# Fitting a nanobody to a DUF192 protein

A histidine on a loop sits at the heart of this site on a DUF192 domain-containing protein from Betaproteobacteria, with aromatic residues nearby and an arginine on a helix. Every structure and binding outcome here is computed, not measured.

Target sequence: MTSKANTIIHDSTGQALVTKLRHADSYFTRLRGLIGSPPLALQEGILISPCKQVHTHFMKYSIDVVFLDKHLTVINKIEAMPPWRVSSYVAVARYVLELPAYTAQDLEPADQLRLETR

Starting nanobody: EVQLVESGGGLVQPGGSLRLSCAASDYTFSTYAMGWYRQAPGKGREFVAAIRVSGDTYYADSVKGRFTISRDNSKNTVYLQMNSLRAEDTAVYYCAALNEDTGAVDYWGQGTQVTVSS

This is the structural model for those sequences.
Amino acid sequence: MTSKANTIIHDSTGQALVTKLRHADSYFTRLRGLIGSPPLALQEGILISPCKQVHTHFMKYSIDVVFLDKHLTVINKIEAMPPWRVSSYVAVARYVLELPAYTAQDLEPADQLRLETR
Amino acid sequence: EVQLVESGGGLVQPGGSLRLSCAASDYTFSTYAMGWYRQAPGKGREFVAAIRVSGDTYYADSVKGRFTISRDNSKNTVYLQMNSLRAEDTAVYYCAALNEDTGAVDYWGQGTQVTVSS
Repeated sequence: MTSKANTIIHDSTGQALVTKLRHADSYFTRLRGLIGSPPLALQEGILISPCKQVHTHFMKYSIDVVFLDKHLTVINKIEAMPPWRVSSYVAVARYVLELPAYTAQDLEPADQLRLETR
Repeated sequence: EVQLVESGGGLVQPGGSLRLSCAASDYTFSTYAMGWYRQAPGKGREFVAAIRVSGDTYYADSVKGRFTISRDNSKNTVYLQMNSLRAEDTAVYYCAALNEDTGAVDYWGQGTQVTVSS
């Protein structure tokens, strides 16, 4: 449904959280050429689907992790998740949005996100 | 769909050894990093060891020098050799399939009990 969208908007503010969105199908979207990918730059993000739990092993930097339900409503977030951690399992999550650390500071549970193509 | 089945747990005295195995049901095993985690009663699930697709290994400080992770892709199996076991190693041990690109934890095993007691 939302493949090809490149932008994530925070509805209440109208601000773009991500303008260079990468979609990651959690099962078979991985390519060996992506192993060891560089850190997320500003305005980049990864939307993982389906996903209910993440790890930061093998990372050298912290990231923000946002758990989203099937409607892209924020369930909760982990700010600056350090390397070598595993998140809680979030049963109601359908998506996880990974962002550079501290880019999700204004997101709160129940906030609505939307995908756009630009 | 991947199923992960752990085996090799049991009751062992302090200073003893056990070898855990985690067999995967799916040929995509070779595309995942594999991890071992453990959960003691009343505690959160903690990282023990991981092995990347490349073969690189990583260990929690608490197990370095005592535990060795290895994998055999021809058998779709990851192993955890646990030596010099201590009471603090008592836990349910879980294996997990870790997506190296996205950070998703795609699959968990059901766990195997390790009990270190005199």

Numbering is sequential along each chain, with no antibody scheme. Each variant is made from the template, the best design so far, and compared with it. CDR1, CDR2 and CDR3 are the nanobody's binding loops.

## Beside the target's His55 and Phe58

Is Leu98Ile, which replaces a CDR3 leucine resting on the target's His55, predicted to harm or help the complex? It harms it, and no reliable pose emerges. Isoleucine is the same size but branches closer to the backbone, so shape may matter here as well as hydrophobicity.

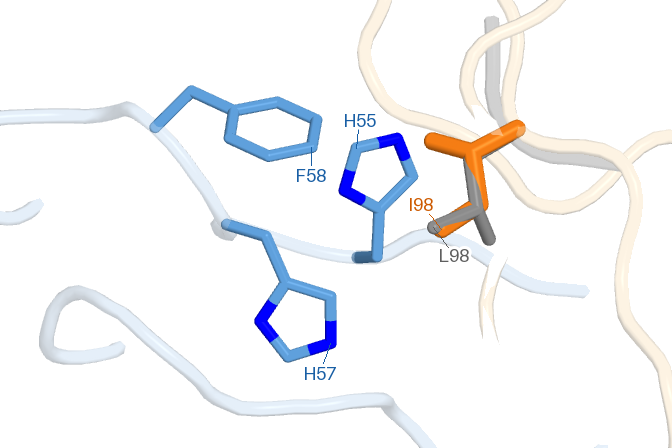
Leu98Ile overlaid on the template's pose near target His55, His57 and Phe58, with the old side chain gray, the new one orange and target residues blue. Each close-up shows one of several predicted models, with close polar atoms joined by dashes; a bond that most other predictions lack is treated as absent in the text.

In CDR1, Ala33 lies against the target's Phe58; would Ala33Gln be a predicted gain or loss? A large loss, with no dependable placement for the nanobody. Glutamine probably needs more room than the ring leaves.

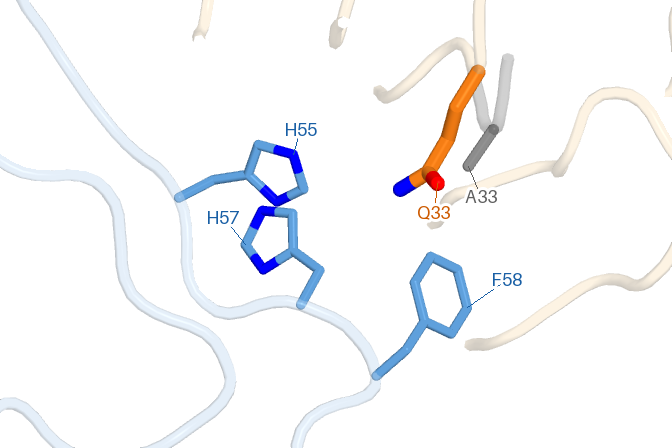
Ala33Gln with target His55, His57 and Phe58.

## CDR3 and the target's helices

Asn99 in CDR3 hydrogen-bonds to the target's Arg30 and, through its backbone, to His55. For someone ordering Asn99Asp, is expected binding better or worse? Better. Aspartate keeps the backbone bond and forms a salt bridge with Arg30, as the nanobody's Asp106 now does too. Adding negative charge beside an arginine, with little change in shape, likely outweighs a lost contact between the nanobody's Thr102 and target Ala24. This variant becomes the template.

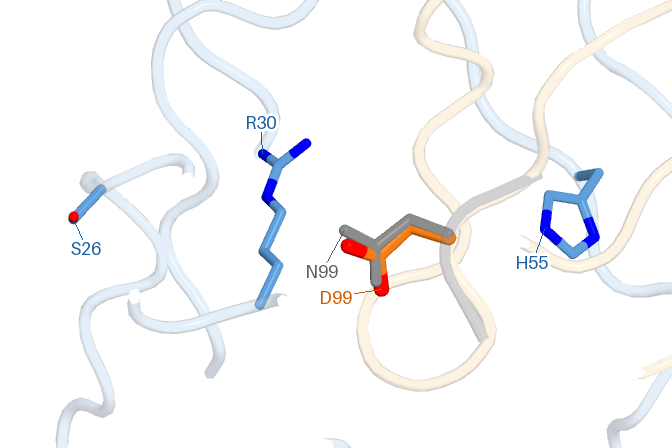
Asn99Asp with target Ser26, Arg30 and His55.

Asp99Tyr+Thr102Asp replaces that aspartate and a CDR3 threonine touching the target's Ile48. Would skipping it mean missing a better binder? No, predicted binding falls sharply, and the pose is uncertain. Losing the salt bridge or placing a charge against isoleucine could each be responsible.

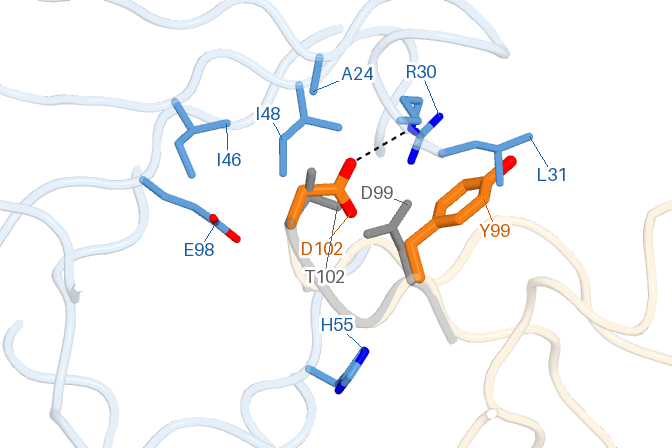
Asp99Tyr+Thr102Asp with target Arg30, Ile48 and His55.

Ala104 in CDR3 only grazes the target's Arg30, Ile48, Cys51 and Gln53 through His55. Does Ala104Asn help or harm the modelled complex? On this template it does considerable harm. No trustworthy pose results, and the alanine's light contacts do not explain why.

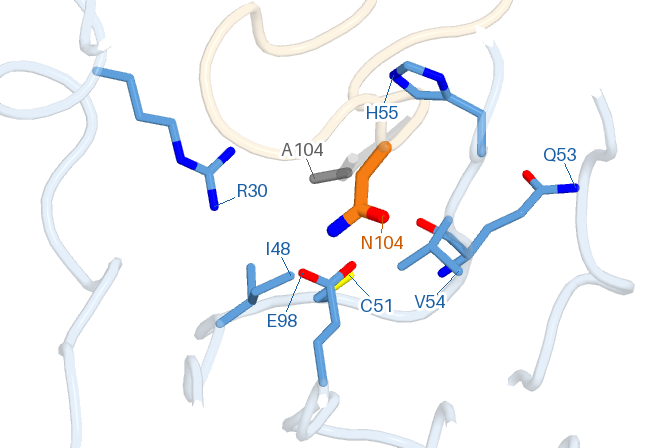
Ala104Asn overlaid on the template's pose near target Ile48, Cys51, Gln53 and His55.

Would Tyr107Trp, at a CDR3 position just brushing the target's Tyr27, bring a computed gain or loss? Neither. The larger ring settles against Tyr27 while the nanobody's Thr28 loses touch with it, so one contact may simply replace another. The template keeps tyrosine.

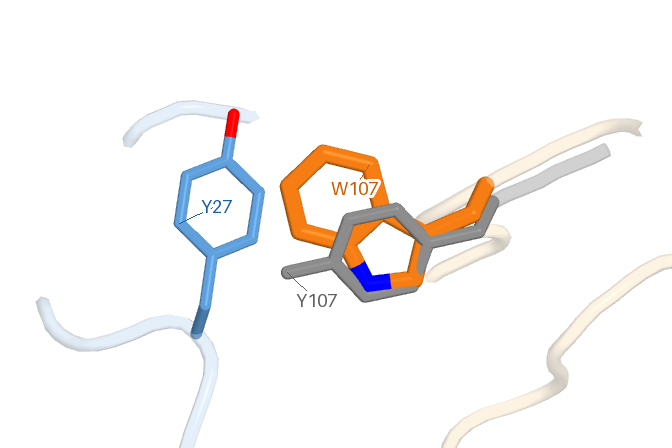
Tyr107Trp with target Tyr27.

## The CDR3 tip and its neighbors

Arg52Met+Gly103Leu changes a CDR2 arginine lying on the target's Phe58 and a CDR3 glycine bonded backbone to backbone with target His55. Is it expected to bind better or worse? Much worse, with no convincing pose. Methionine cannot offer the ring a positive charge, and leucine may crowd the backbone pairing, but the two effects cannot be separated.

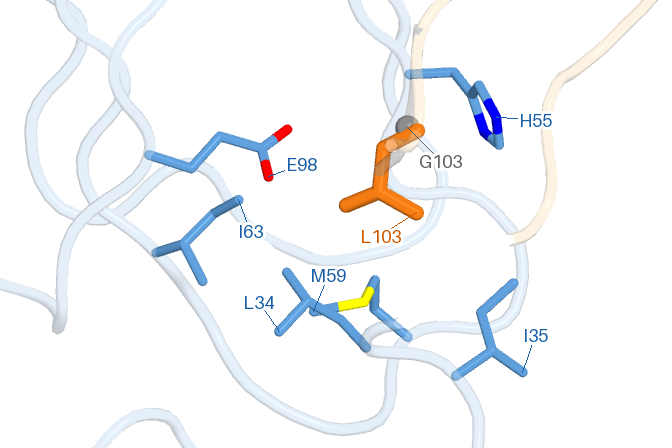
Gly103Leu, one of the pair's mutations, with target Leu34, Ile35 and His55.

Glu100 in CDR3 makes only glancing contact with the target's Ile35 and Phe58. Would leaving out Glu100Ile pass over an improvement? No, predicted binding is far weaker, and the nanobody has no reliable placement. The contacts offer little explanation, though a branched side chain might disturb the loop's shape.

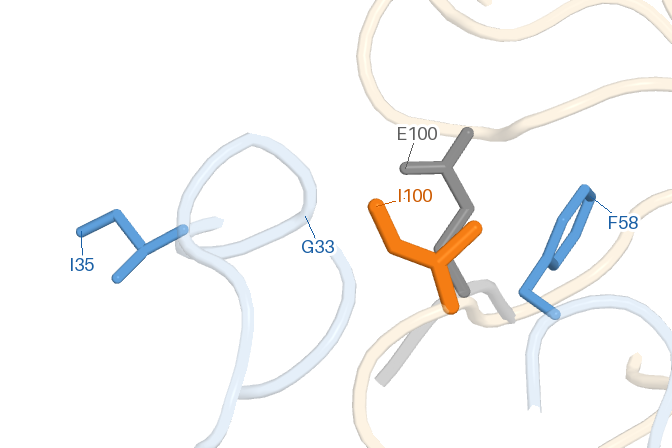
Glu100Ile with target Gly33, Ile35 and Phe58.

Next door, the nanobody's Asp101 rests on the target's Gly33. Is Asp101Leu predicted to be helpful or harmful? It is roughly neutral, and the template stands. Leucine only skims target Arg30, Gly33, Leu34 and Ile35, which suggests that the negative charge is dispensable here.

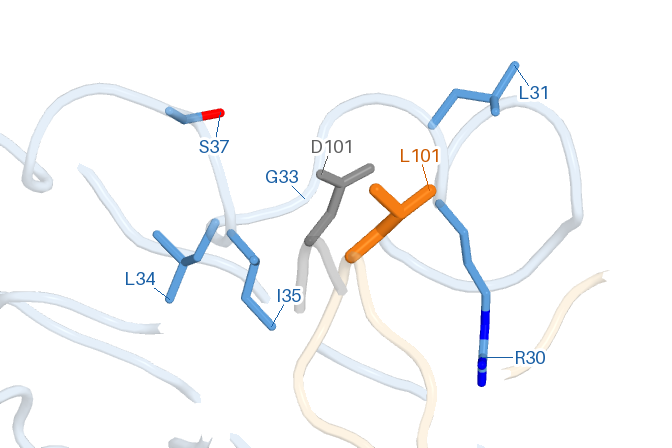
Asp101Leu with target Arg30, Gly33, Leu34 and Ile35.

Is Gly103Trp, alone at the glycine that pairs with the target's His55 backbone, a modelled gain or loss? A heavy loss, leaving the pose unresolved. Both variants with bulk here fare badly, so the close approach of the backbones probably leaves little space for a side chain.

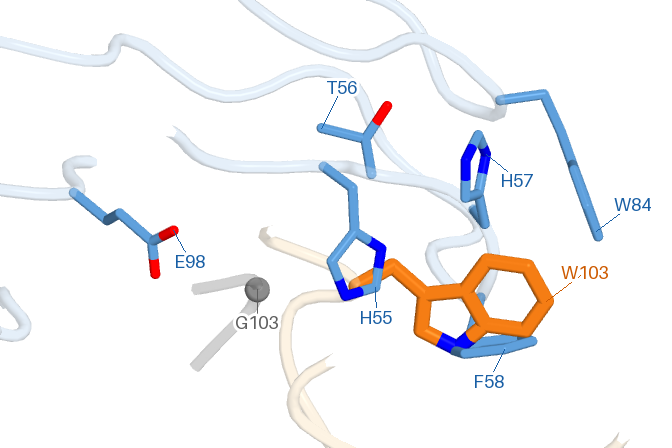
Gly103Trp overlaid on the template's pose near target His55, His57, Phe58 and Trp84.

Asp101Tyr+Val105Ile changes the aspartate on the target's Gly33 and a CDR3 valine that bonds to the backbone of target Gln53 and lies along Gln53, Val54 and His55. If ordered, should it bind better or worse? Better, by prediction. Tyrosine covers target Gly33 and Leu34, while isoleucine keeps valine's contacts and reaches target Val86. Extra nonpolar contact is a plausible reason, though neither mutation can take the credit alone. Both enter the template.

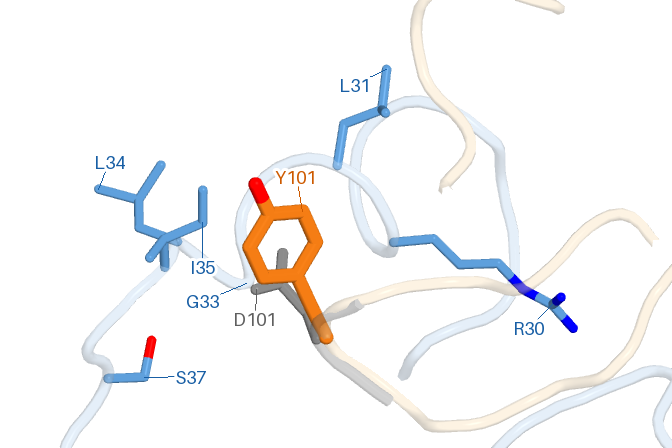
Asp101Tyr from this pair, with target Gly33, Leu34 and Ile35.

## Around Phe58 and along the His55 loop

Would dropping Ala33Thr, at the CDR1 alanine against the target's Phe58, mean missing a stronger binder? No, computed binding declines. Threonine still touches the ring, but other contacts shift: the nanobody's Thr31 leaves target Leu31, while its Tyr101 meets Leu31 and bonds to the backbones of Leu34 and Ile35. As with glutamine, position 33 seems to prefer something smaller.

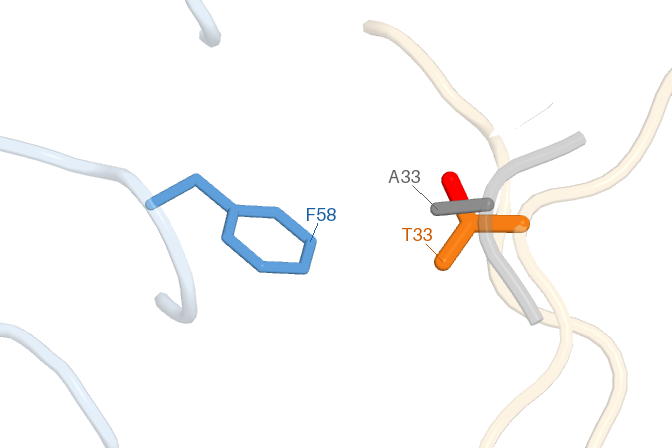
Ala33Thr with target Phe58.

Glu100Arg+Ala104Asp alters the glutamate now lying on the target's Phe58 and the alanine loosely bordering target Ile48, Cys51 and His55. Does it harm or help the predicted complex? It harms it greatly, and the nanobody sits differently. Asp104 hydrogen-bonds to His55, while Arg100 hardly reaches Phe58. Either charge change might cause the shift, and new bonds in another pose need not mean a better fit.

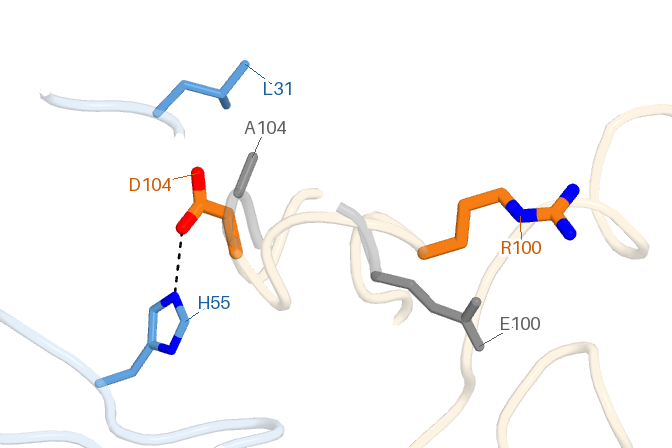
Glu100Arg+Ala104Asp near target Leu31 and His55, with the template overlaid on the variant's pose.

In this template, Asp99 bonds through its backbone to the target's His55, and Ile105 runs along target Gln53 through His55 and touches Val86. Is Asp99Thr+Ile105Val an expected gain or loss? A loss. The backbone bonds survive and threonine meets target Arg30 and Leu31, but valine falls short of Val86. The missing charge near Arg30, the shorter reach, or both may be responsible.

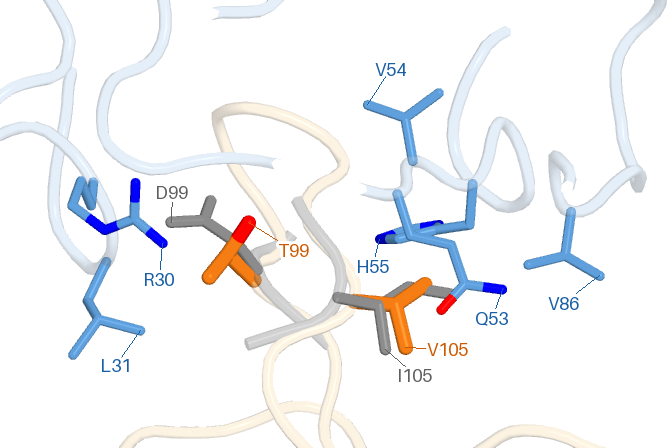
Asp99Thr+Ile105Val with target Arg30, Leu31, His55 and Val86.

Should Leu98Phe, which exchanges the leucine on the target's His55 for a ring, bind better or worse? Far worse in the prediction. Yet phenylalanine touches both His55 and His57 of the target, and the nanobody's Asp99 regains its salt bridge to target Arg30. As with Ala33Thr, target Leu31 trades the nanobody's Thr31 for Tyr101. These contacts do not account for the drop, though isoleucine's result also suggests a position particular about shape.

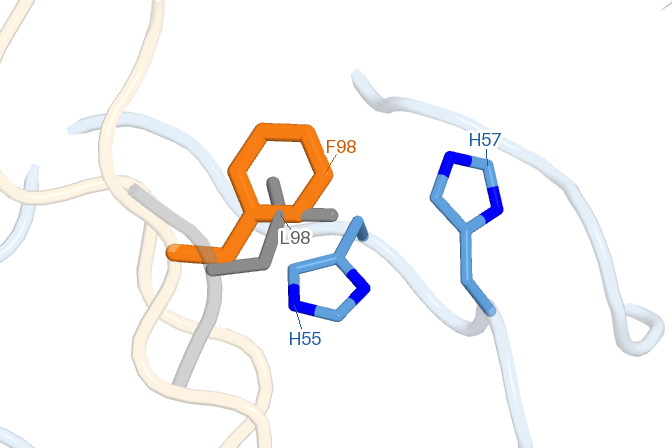
Leu98Phe with target His55 and His57.

Ala104 still only grazes the target's Ile48, Cys51 and their neighbors. Would omitting Ala104Asn on the present template mean missing a better binder? Yes, predicted binding improves, and this variant becomes the template. Asparagine fits against target Ile48 and Cys51 and hydrogen-bonds to the backbone of Pro50. The nanobody's Thr31 and Tyr32 gain hydrogen bonds to target Arg30, although Ile105 loses target Val86.

The same mutation fared very badly before Tyr101 and Ile105 arrived. Those residues may position the loop to accommodate the amide, so a result on one template need not hold on another.

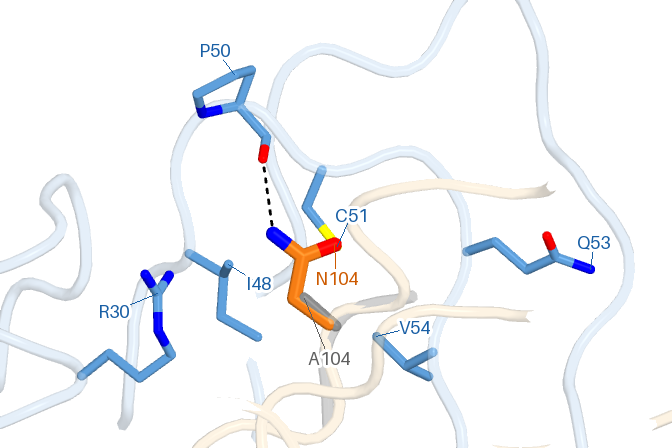
Ala104Asn with target Ile48, Pro50 and Cys51.

## CDR2 and the target's aromatic residues

Arg52Leu+Leu98Tyr replaces the arginine on the target's Phe58 and the leucine on its His55. Is the modelled effect helpful or harmful? Very harmful, with no credible pose. This agrees with phenylalanine's poor showing at position 98, but removing the arginine may also contribute.

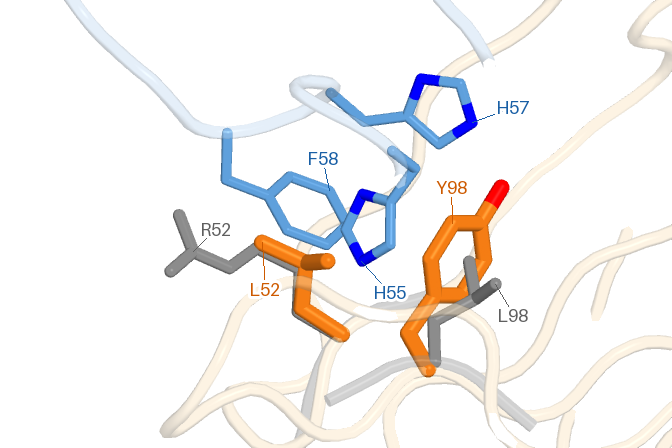
Arg52Leu+Leu98Tyr overlaid on the template's pose near target His55, His57 and Phe58.

The nanobody's Tyr58, in CDR2, contacts both Phe58 and Trp84 of the target. Would Tyr58Val be a predicted gain or loss? A loss. Valine keeps Trp84 but no longer reaches Phe58, suggesting that a broad ring is useful for spanning the two.

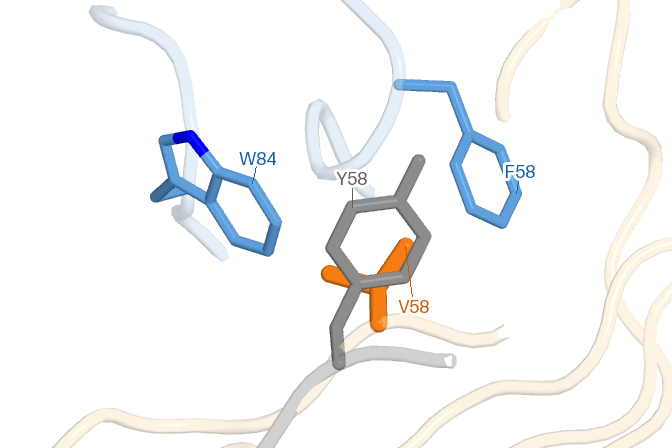
Tyr58Val with target Phe58 and Trp84.

## The whole interface

The best design carries Asn99Asp+Asp101Tyr+Ala104Asn+Val105Ile, all in CDR3. It is predicted to bind far better than the starting nanobody, with moderate confidence in the modelled interface.

Its sequence: EVQLVESGGGLVQPGGSLRLSCAASDYTFSTYAMGWYRQAPGKGREFVAAIRVSGDTYYADSVKGRFTISRDNSKNTVYLQMNSLRAEDTAVYYCAALDEYTGNIDYWGQGTQVTVSS

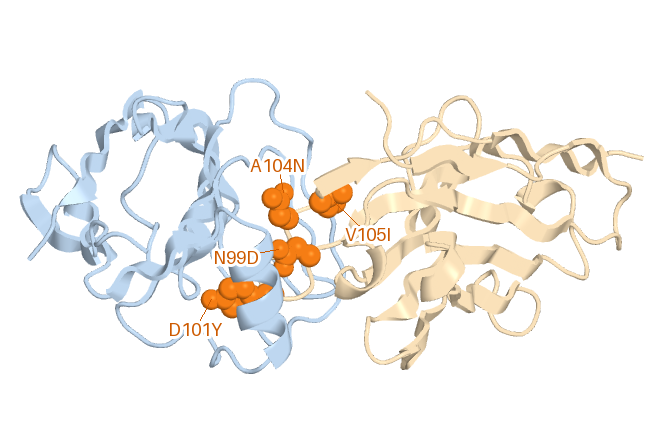
The final complex, with the target pale blue, the nanobody pale orange and side chains that differ from the start as orange spheres.

The predictions favor a CDR3 that lies close along the target's His55 loop, with backbone bonds from Asp99 and Gly103 to His55 and from Ile105 to Gln53. Glycine suits position 103 and leucine position 98. Asparagine at 104 is favored only with Tyr101 and Ile105, a pair whose separate contributions remain unknown.

The target's Arg30 appears to want acidic and polar partners. Aspartate is preferred to asparagine at nanobody position 99, although in the final model Asp106 supplies the salt bridge and CDR1 adds hydrogen bonds.

Around the target's Phe58 and Trp84, the predictions favor a small Ala33, an aromatic Tyr58 and retention of Glu100. Arg52 is also worth keeping, though it is never changed alone. They argue against larger residues at 33 or 103, isoleucine or a ring at 98, isoleucine at 100, and a tyrosine-to-valine shortening at 58.